# A nanobody against a DUF86 domain-containing protein, mutation by mutation

A tyrosine, able both to stack and to hydrogen-bond, stands out in this largely helical site on a DUF86 domain-containing protein. All structures and binding effects described here are computed, and none is measured.

Target: MYLDDILEAITKIQGYTEGMNMQSFSASSLVIDAVIRNIEVIGEAAKNLPEEIKEHHPEVPWSQIIGTRNKVVHQYFGVDLDIIWHTLQEELPIFYGQVKQIRSKFTG

Starting nanobody: QVQLVESGGGSVQAGGSLRLSCAASGYTSSIFVIGWFRQAPGKEREGVAALFPSIGSTYYADSVKGRFTVSLDNAKNTVYLQMNSLKPEDTALYYCAALDRESLKKASGGNFNYWGQGTQVTVSA

Predicted starting complex, target first:
Amino acid sequence: MYLDDILEAITKIQGYTEGMNMQSFSASSLVIDAVIRNIEVIGEAAKNLPEEIKEHHPEVPWSQIIGTRNKVVHQYFGVDLDIIWHTLQEELPIFYGQVKQIRSKFTG
Amino acid sequence: QVQLVESGGGSVQAGGSLRLSCAASGYTSSIFVIGWFRQAPGKEREGVAALFPSIGSTYYADSVKGRFTVSLDNAKNTVYLQMNSLKPEDTALYYCAALDRESLKKASGGNFNYWGQGTQVTVSA
Repeated sequence: MYLDDILEAITKIQGYTEGMNMQSFSASSLVIDAVIRNIEVIGEAAKNLPEEIKEHHPEVPWSQIIGTRNKVVHQYFGVDLDIIWHTLQEELPIFYGQVKQIRSKFTG
Repeated sequence: QVQLVESGGGSVQAGGSLRLSCAASGYTSSIFVIGWFRQAPGKEREGVAALFPSIGSTYYADSVKGRFTVSLDNAKNTVYLQMNSLKPEDTALYYCAALDRESLKKASGGNFNYWGQGTQVTVSA
């Protein structure tokens, strides 16, 4: 279920960055790469969600979530670490709670 | 502190396999992430694979995904890098490196602060 893929990817990101601050995150190239990989998983899973689910939950910024990878990874300027860090701290916890509520409406 | 010792390097023909070992000793319970890096002649060192021991999750660079597998033997405090379907482009000096939780709190935290001496892998056409 794509909702479970989203929840799992957010949980991985939280584990990868546990105990870090912006400075330690910025210095950890393998951790940054692992985080970006899971941002891509979130975007792809959200893209593949049935449109009915997304239409019933307009409070979730689905198009912004689906496009997050492109917001934080730039073709000419590379990875924007400040934007990634703020996404992890400010946006992902809210989105996690929203997906958890949506998921709770389904069995299995 | 943590000490890392690599072994298992050598020469193989393309398509072959090798298994690298990274034996960790010291305060190994403090390891937050342990990873493999490689450096080919004239190139910058690059990250290859990572393992996060507390959550059991792994990461692989695109150039090795599907061919390399990292694993942990808790009883021996040893991380393995199984390298399959080797290509000449995999020729490099391979390093095991670790970042401990205490280093995350320092001003320069986040840099991998424990490194092995490296083990050479040579893949001939």

Numbering is sequential along each chain, with no antibody scheme. The tyrosine is target Tyr16, surrounded by binder Phe32, Phe52, Ile55 and Ser57. Target Leu30 meets binder Phe37, Ala50, Tyr59 and Phe112. Each trial mutates the working design, the best nanobody so far.

## Trial 1: Ser57Asn/Gly109Phe

Problem: What do an amide in CDR2 and a ring in CDR3 do together?

Solution: Predicted binding is far weaker with Ser57Asn/Gly109Phe. Ser57 hydrogen-bonds to target Tyr16, while Gly109 grazes target Gln23, Ser24 and Ala27. The mutant cannot be placed reliably, and neither mutation can be blamed alone.

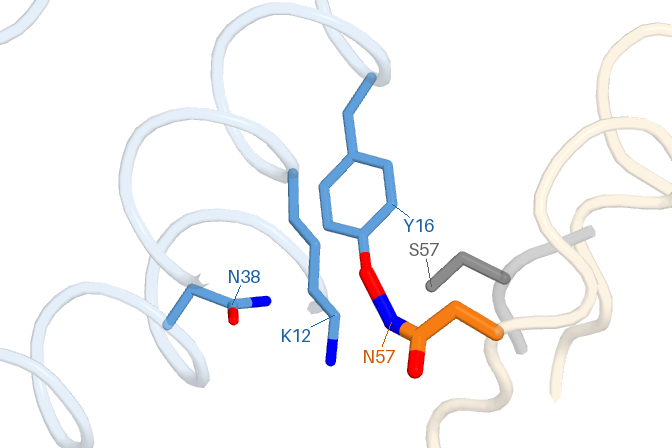
Ser57Asn, with the old side chain gray, the new one orange, and target Lys12, Tyr16 and Asn38 blue. Each close-up shows one of several predicted models, with close polar atoms joined by dashes; the description keeps to bonds found in a majority of the models.

## Trial 2: Phe112Thr

Problem: Can threonine replace this CDR3 ring?

Solution: Phe112Thr is strongly disfavored by the calculation. Phenylalanine rests against target Leu30, whereas the mutant finds no dependable position. Threonine probably covers too little of the leucine.

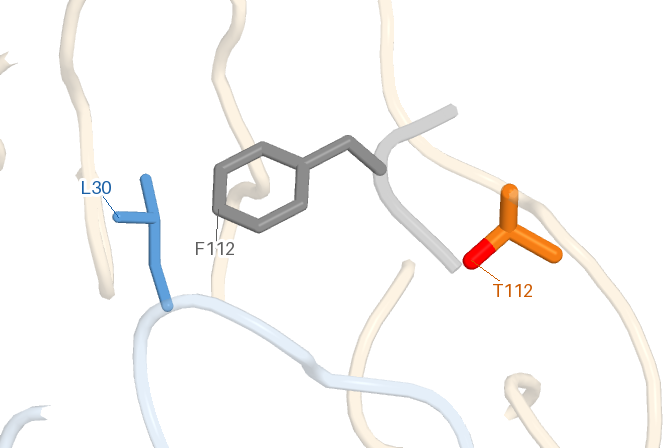
Phe112Thr, overlaid on the earlier pose, beside target Leu30.

## Trial 3: Tyr59His

Problem: Does a smaller ring suit this CDR2 position?

Solution: The modelled interface deteriorates sharply with Tyr59His. Tyrosine spans target Leu30, Asp33, Ala34 and Arg37. Histidine's contacts are uncertain, but it may lack that reach.

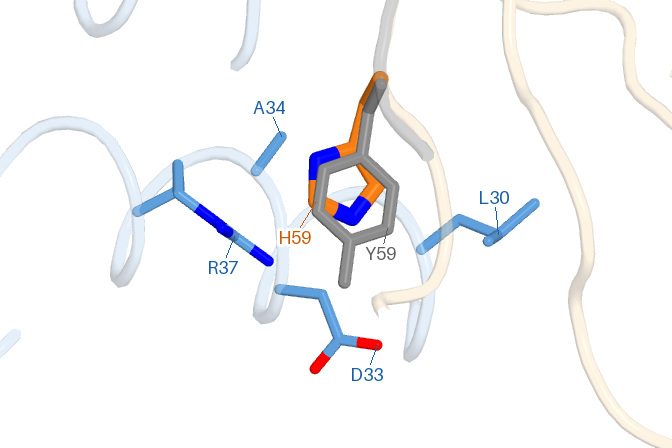
Tyr59His with target Leu30, Asp33, Ala34 and Arg37.

## Trial 4: Val33Asn

Problem: What happens when this CDR1 residue turns polar?

Solution: Val33Asn is predicted to weaken binding greatly. Valine only brushes target Val31, and the mutant has no trustworthy placement, so the contacts do not explain the loss.

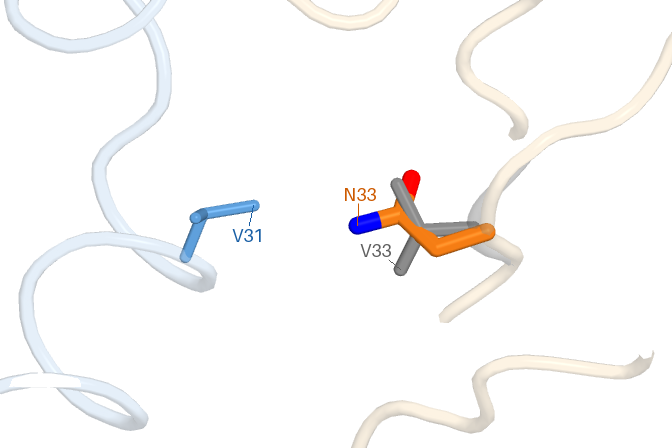
Val33Asn, overlaid on the earlier pose, near target Val31.

## Trial 5: Ser57Tyr

Problem: Can this CDR2 hydroxyl ride on a ring?

Solution: With Ser57Tyr, the modelled interaction gets much weaker. Serine fits against target Tyr16 and hydrogen-bonds to it. No clear arrangement emerges for tyrosine, which may be too bulky.

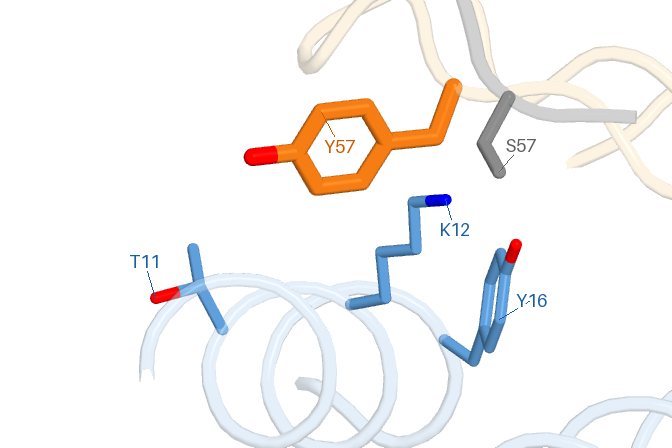
Ser57Tyr with target Thr11, Lys12 and Tyr16.

## Trial 6: Ser108Gly

Problem: What does removing a CDR3 side chain do?

Solution: Ser108Gly is favored by the calculation and joins the working design. Serine has no lasting contact, and glycine just skims target Gln23. That explains little, though extra backbone freedom may help the loop settle.

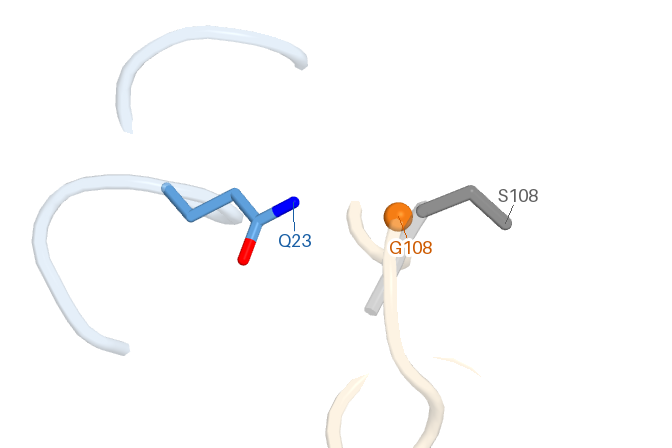
Ser108Gly near target Gln23.

## Trial 7: Tyr59Met

Problem: Can a flexible hydrophobic chain stand in for the CDR2 tyrosine?

Solution: Predicted binding is much weaker with Tyr59Met. The ring lies across target Leu30, Asp33, Ala34 and Arg37, while the mutant's position is unresolved. Hydrophobicity alone seems insufficient.

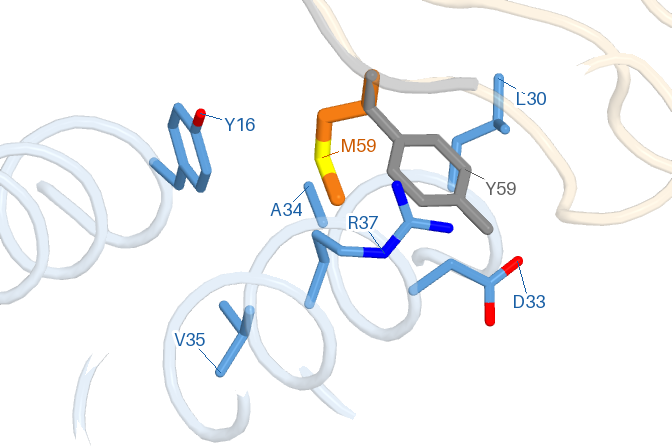
Tyr59Met, overlaid on the earlier pose, with target Leu30, Asp33, Ala34 and Arg37.

## Trial 8: Leu104Ile/Asn111Gln

Problem: How do two conservative CDR3 mutations fare?

Solution: The modelled interface improves with Leu104Ile/Asn111Gln, and both carry forward. Ile104 keeps leucine's contact with target Met20 and adds target Gly19, plus a backbone hydrogen bond to target Ser24 that later models lack. Residue 111 lightly touches target Ala27 either way. The contacts change at 104, but neither mutation is tested alone.

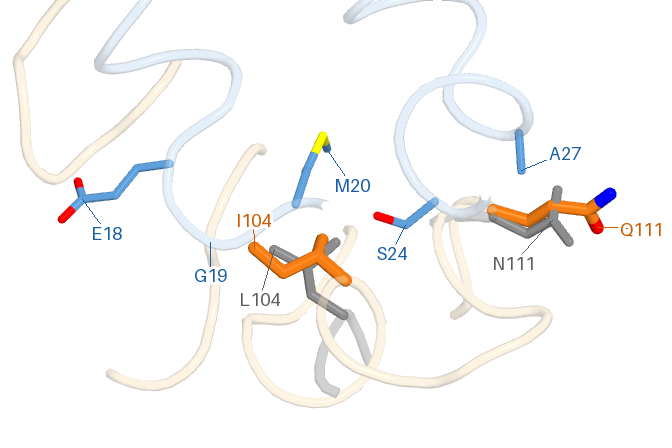
Leu104Ile/Asn111Gln with target Gly19, Met20, Ser24 and Ala27.

## Trial 9: Tyr59Thr

Problem: Does a compact hydroxyl-bearing residue suit this CDR2 position?

Solution: The calculation heavily disfavors Tyr59Thr. No reliable complex emerges, and threonine is probably too short to bridge target Leu30 and Arg37 as tyrosine does.

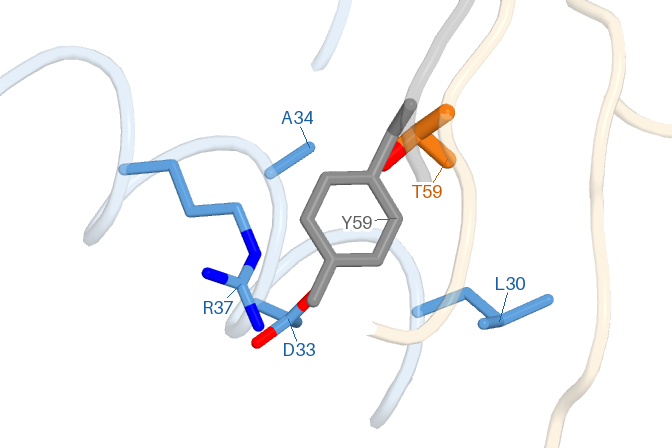
Tyr59Thr with target Leu30, Asp33, Ala34 and Arg37.

## Trial 10: Phe32His

Problem: What does a polar ring do in CDR1?

Solution: Phe32His is predicted to strengthen binding and enters the working design. Like phenylalanine, histidine leans on target Tyr16, but it also hydrogen-bonds to that residue's backbone. Its ring nitrogens plausibly supply a partner that phenylalanine cannot.

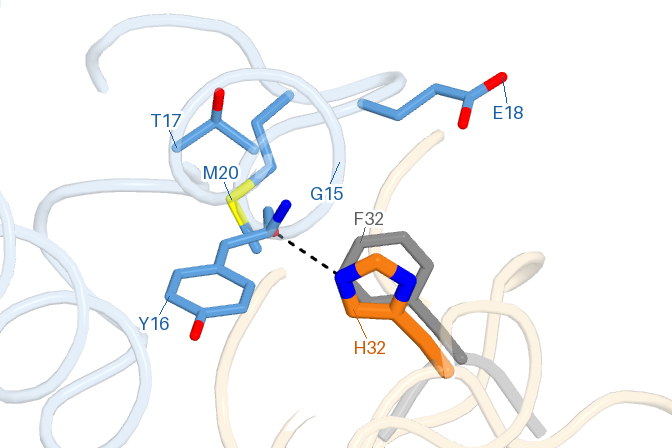
Phe32His with target Gly15, Tyr16, Thr17, Glu18 and Met20.

## Trial 11: His32Trp/Gly110Thr

Problem: How do larger residues in CDR1 and CDR3 fare?

Solution: His32Trp/Gly110Thr makes the modelled interaction far weaker. His32 hydrogen-bonds to the backbone of target Tyr16, and Gly110 makes a backbone hydrogen bond to target Ser28. The mutant's placement is uncertain, and either side chain might crowd its site.

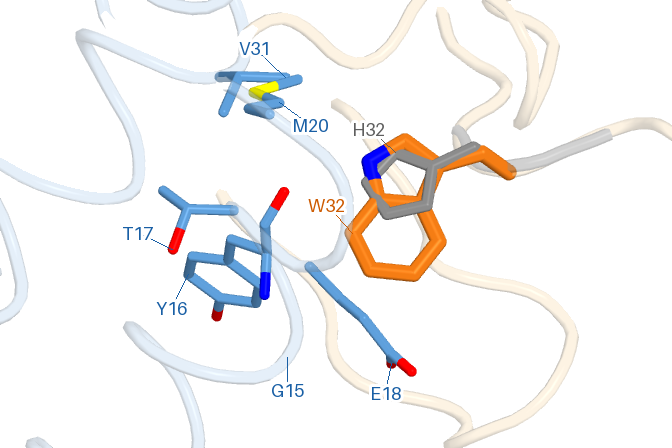
His32Trp, overlaid on the earlier pose, with target Tyr16, Met20 and Val31.

## Trial 12: Ile104Gln/Phe112Gln

Problem: Can glutamines replace two hydrophobic CDR3 residues?

Solution: Ile104Gln/Phe112Gln is predicted to weaken binding severely. Ile104 covers target Gly19 and Met20, and Phe112 covers target Leu30. The mutant settles nowhere convincingly, perhaps because amides suit one or both nonpolar patches poorly.

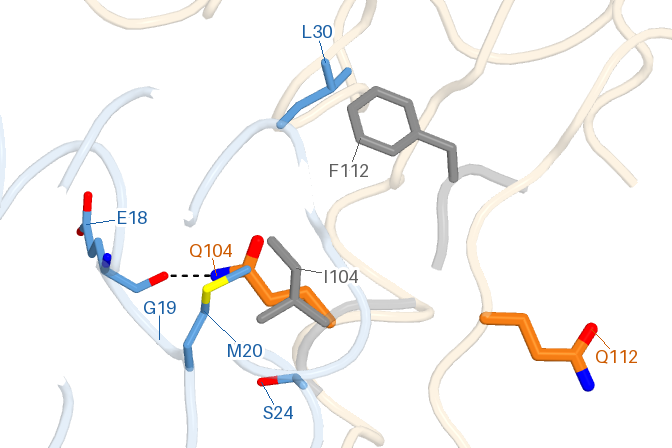
Ile104Gln/Phe112Gln with target Gly19, Met20 and Leu30.

## Trial 13: Tyr59Asp/Gly110Leu

Problem: What follows from an acid in CDR2 and a leucine in CDR3?

Solution: The modelled interface deteriorates greatly with Tyr59Asp/Gly110Leu. Asp59 still touches target Ala34 and gains a salt bridge with Arg37, but loses Leu30 and Asp33. Leu110 gives up the hydrogen bond to target Ser28 and merely grazes Ala27, while binder Ile104 leaves target Gly19. The new charge pair apparently cannot offset these losses.

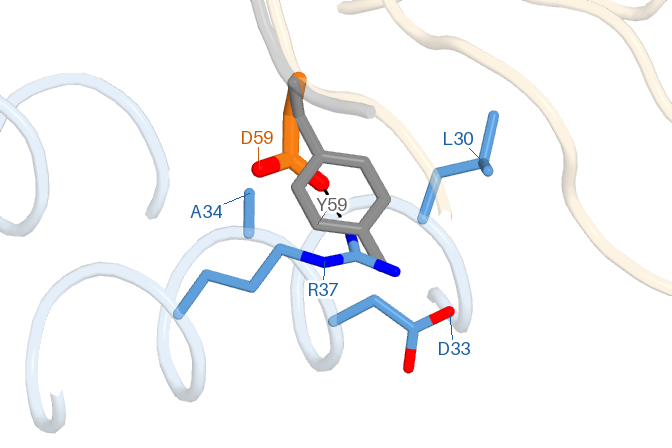
Tyr59Asp with target Leu30, Asp33, Ala34 and Arg37.

## Trial 14: Ile104Glu/Phe112Leu

Problem: How does CDR3 respond to an acid and a smaller hydrophobic residue?

Solution: Predicted binding is far weaker for Ile104Glu/Phe112Leu. The original pair meets target Gly19, Met20 and Leu30, while the new contacts cannot be assigned. Burying a charge, shrinking the ring's footprint, or both could be responsible.

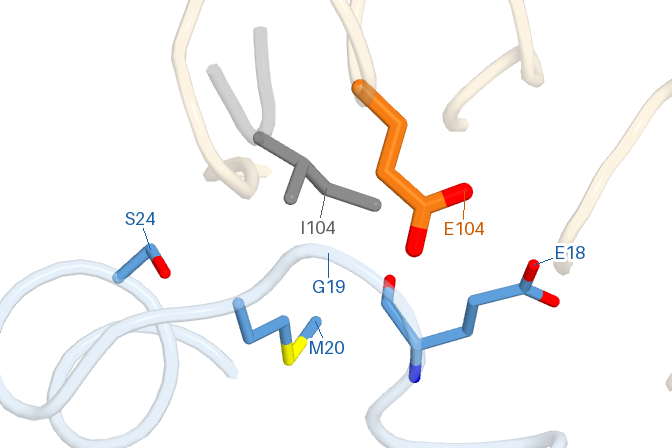
Ile104Glu with target Glu18, Gly19, Met20 and Ser24.

## Trial 15: Gly109Arg/Gly110Ile

Problem: What if two neighboring CDR3 glycines gain side chains?

Solution: Gly109Arg/Gly110Ile is strongly disfavored by the calculation. Arg109 loses glycine's faint contacts and finds no stable partner. Ile110 brushes target Ala27 and Ser28 without the hydrogen bond, and binder His32 loses its packing against target Tyr16. The loop may need glycine to approach closely.

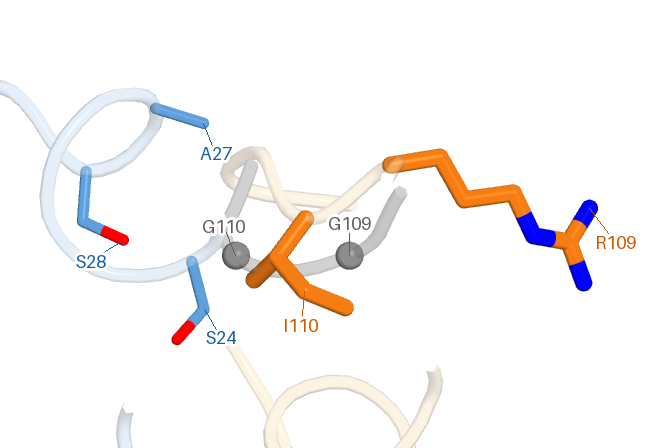
Gly109Arg/Gly110Ile with target Ser24, Ala27 and Ser28.

## Trial 16: Leu99Phe

Problem: Does a ring suit the start of CDR3?

Solution: The modelled interaction gets weaker with Leu99Phe. Leucine scarcely reaches target Met20, Ser28 and Val31, whereas phenylalanine presses against them. The fuller contact leaves the loss unexplained.

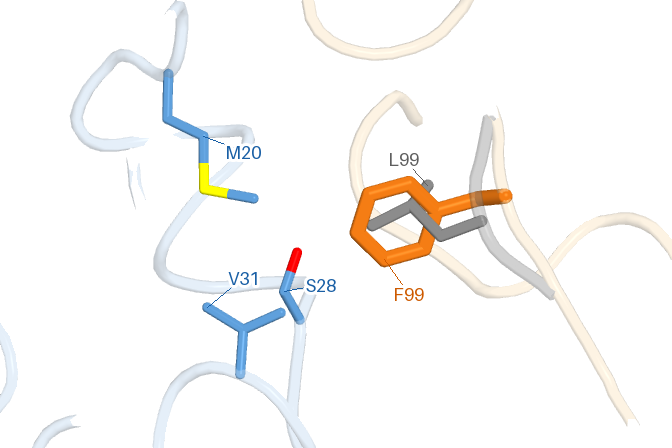
Leu99Phe with target Met20, Ser28 and Val31.

## Trial 17: Ser57Met

Problem: How does a long nonpolar chain fare at this CDR2 position?

Solution: Ser57Met is predicted to weaken binding. Methionine touches target Thr11, Lys12 and Tyr16 but lacks serine's hydrogen bond, although binder Thr58 gains a backbone one to Tyr16. Binder His32 and Ile55 lose their packing against target Tyr16, as does binder Phe52 against target Ala34. The longer chain seems to displace its neighbors.

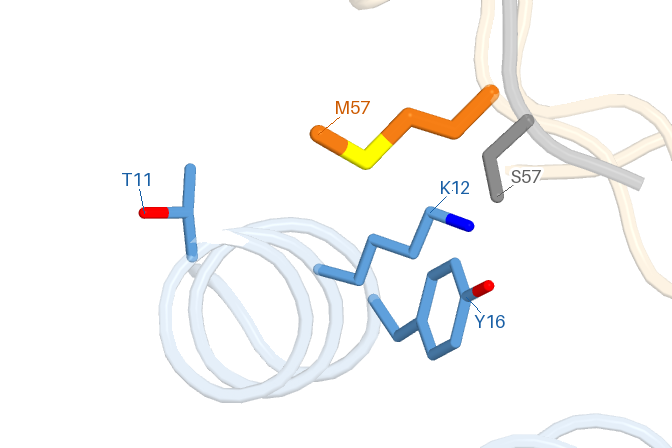
Ser57Met with target Thr11, Lys12 and Tyr16.

## The resulting design

The overall best is Phe32His/Leu104Ile/Ser108Gly/Asn111Gln. Its predicted binding is far stronger than the starting nanobody's, and its interface is modelled with confidence.

Final nanobody: QVQLVESGGGSVQAGGSLRLSCAASGYTSSIHVIGWFRQAPGKEREGVAALFPSIGSTYYADSVKGRFTVSLDNAKNTVYLQMNSLKPEDTALYYCAALDRESIKKAGGGQFNYWGQGTQVTVSA

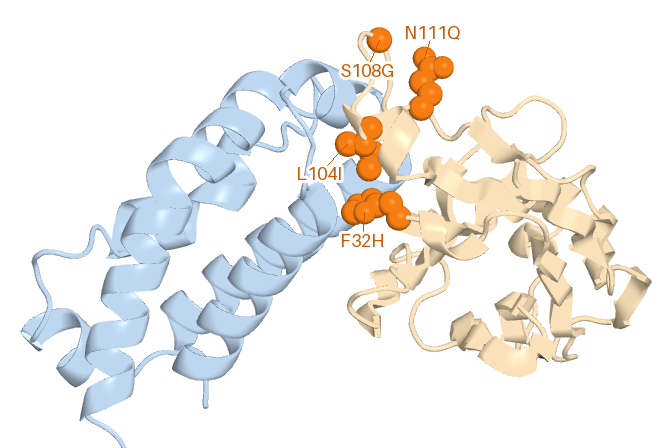
The whole final complex, with the target pale blue, the binder pale orange and the mutated side chains as orange spheres.

## What this target wants

Around target Tyr16, the predictions favor close packing combined with hydrogen bonds, from binder His32, Phe52, Ile55 and a small Ser57. Target Leu30 calls for hydrophobic cover from binder Phe37, Ala50, Phe112 and Tyr59, whose broad ring outperforms every replacement tried. Target Arg37 also meets that ring, and takes a salt bridge from binder Asp62 and a backbone hydrogen bond from binder Tyr60.

In CDR3, the calculations favor Ile104 over target Gly19 and Met20, introduced together with Gln111, and glycines at 108 to 110, the last hydrogen-bonded to target Ser28. They disfavor bulk at binder positions 57 and 99, asparagine at 33, and every variant that drops the ring at 112, makes 104 polar, or adds a side chain at 109 or 110. Added contacts alone do not ensure stronger predicted binding, especially when they cost existing ones.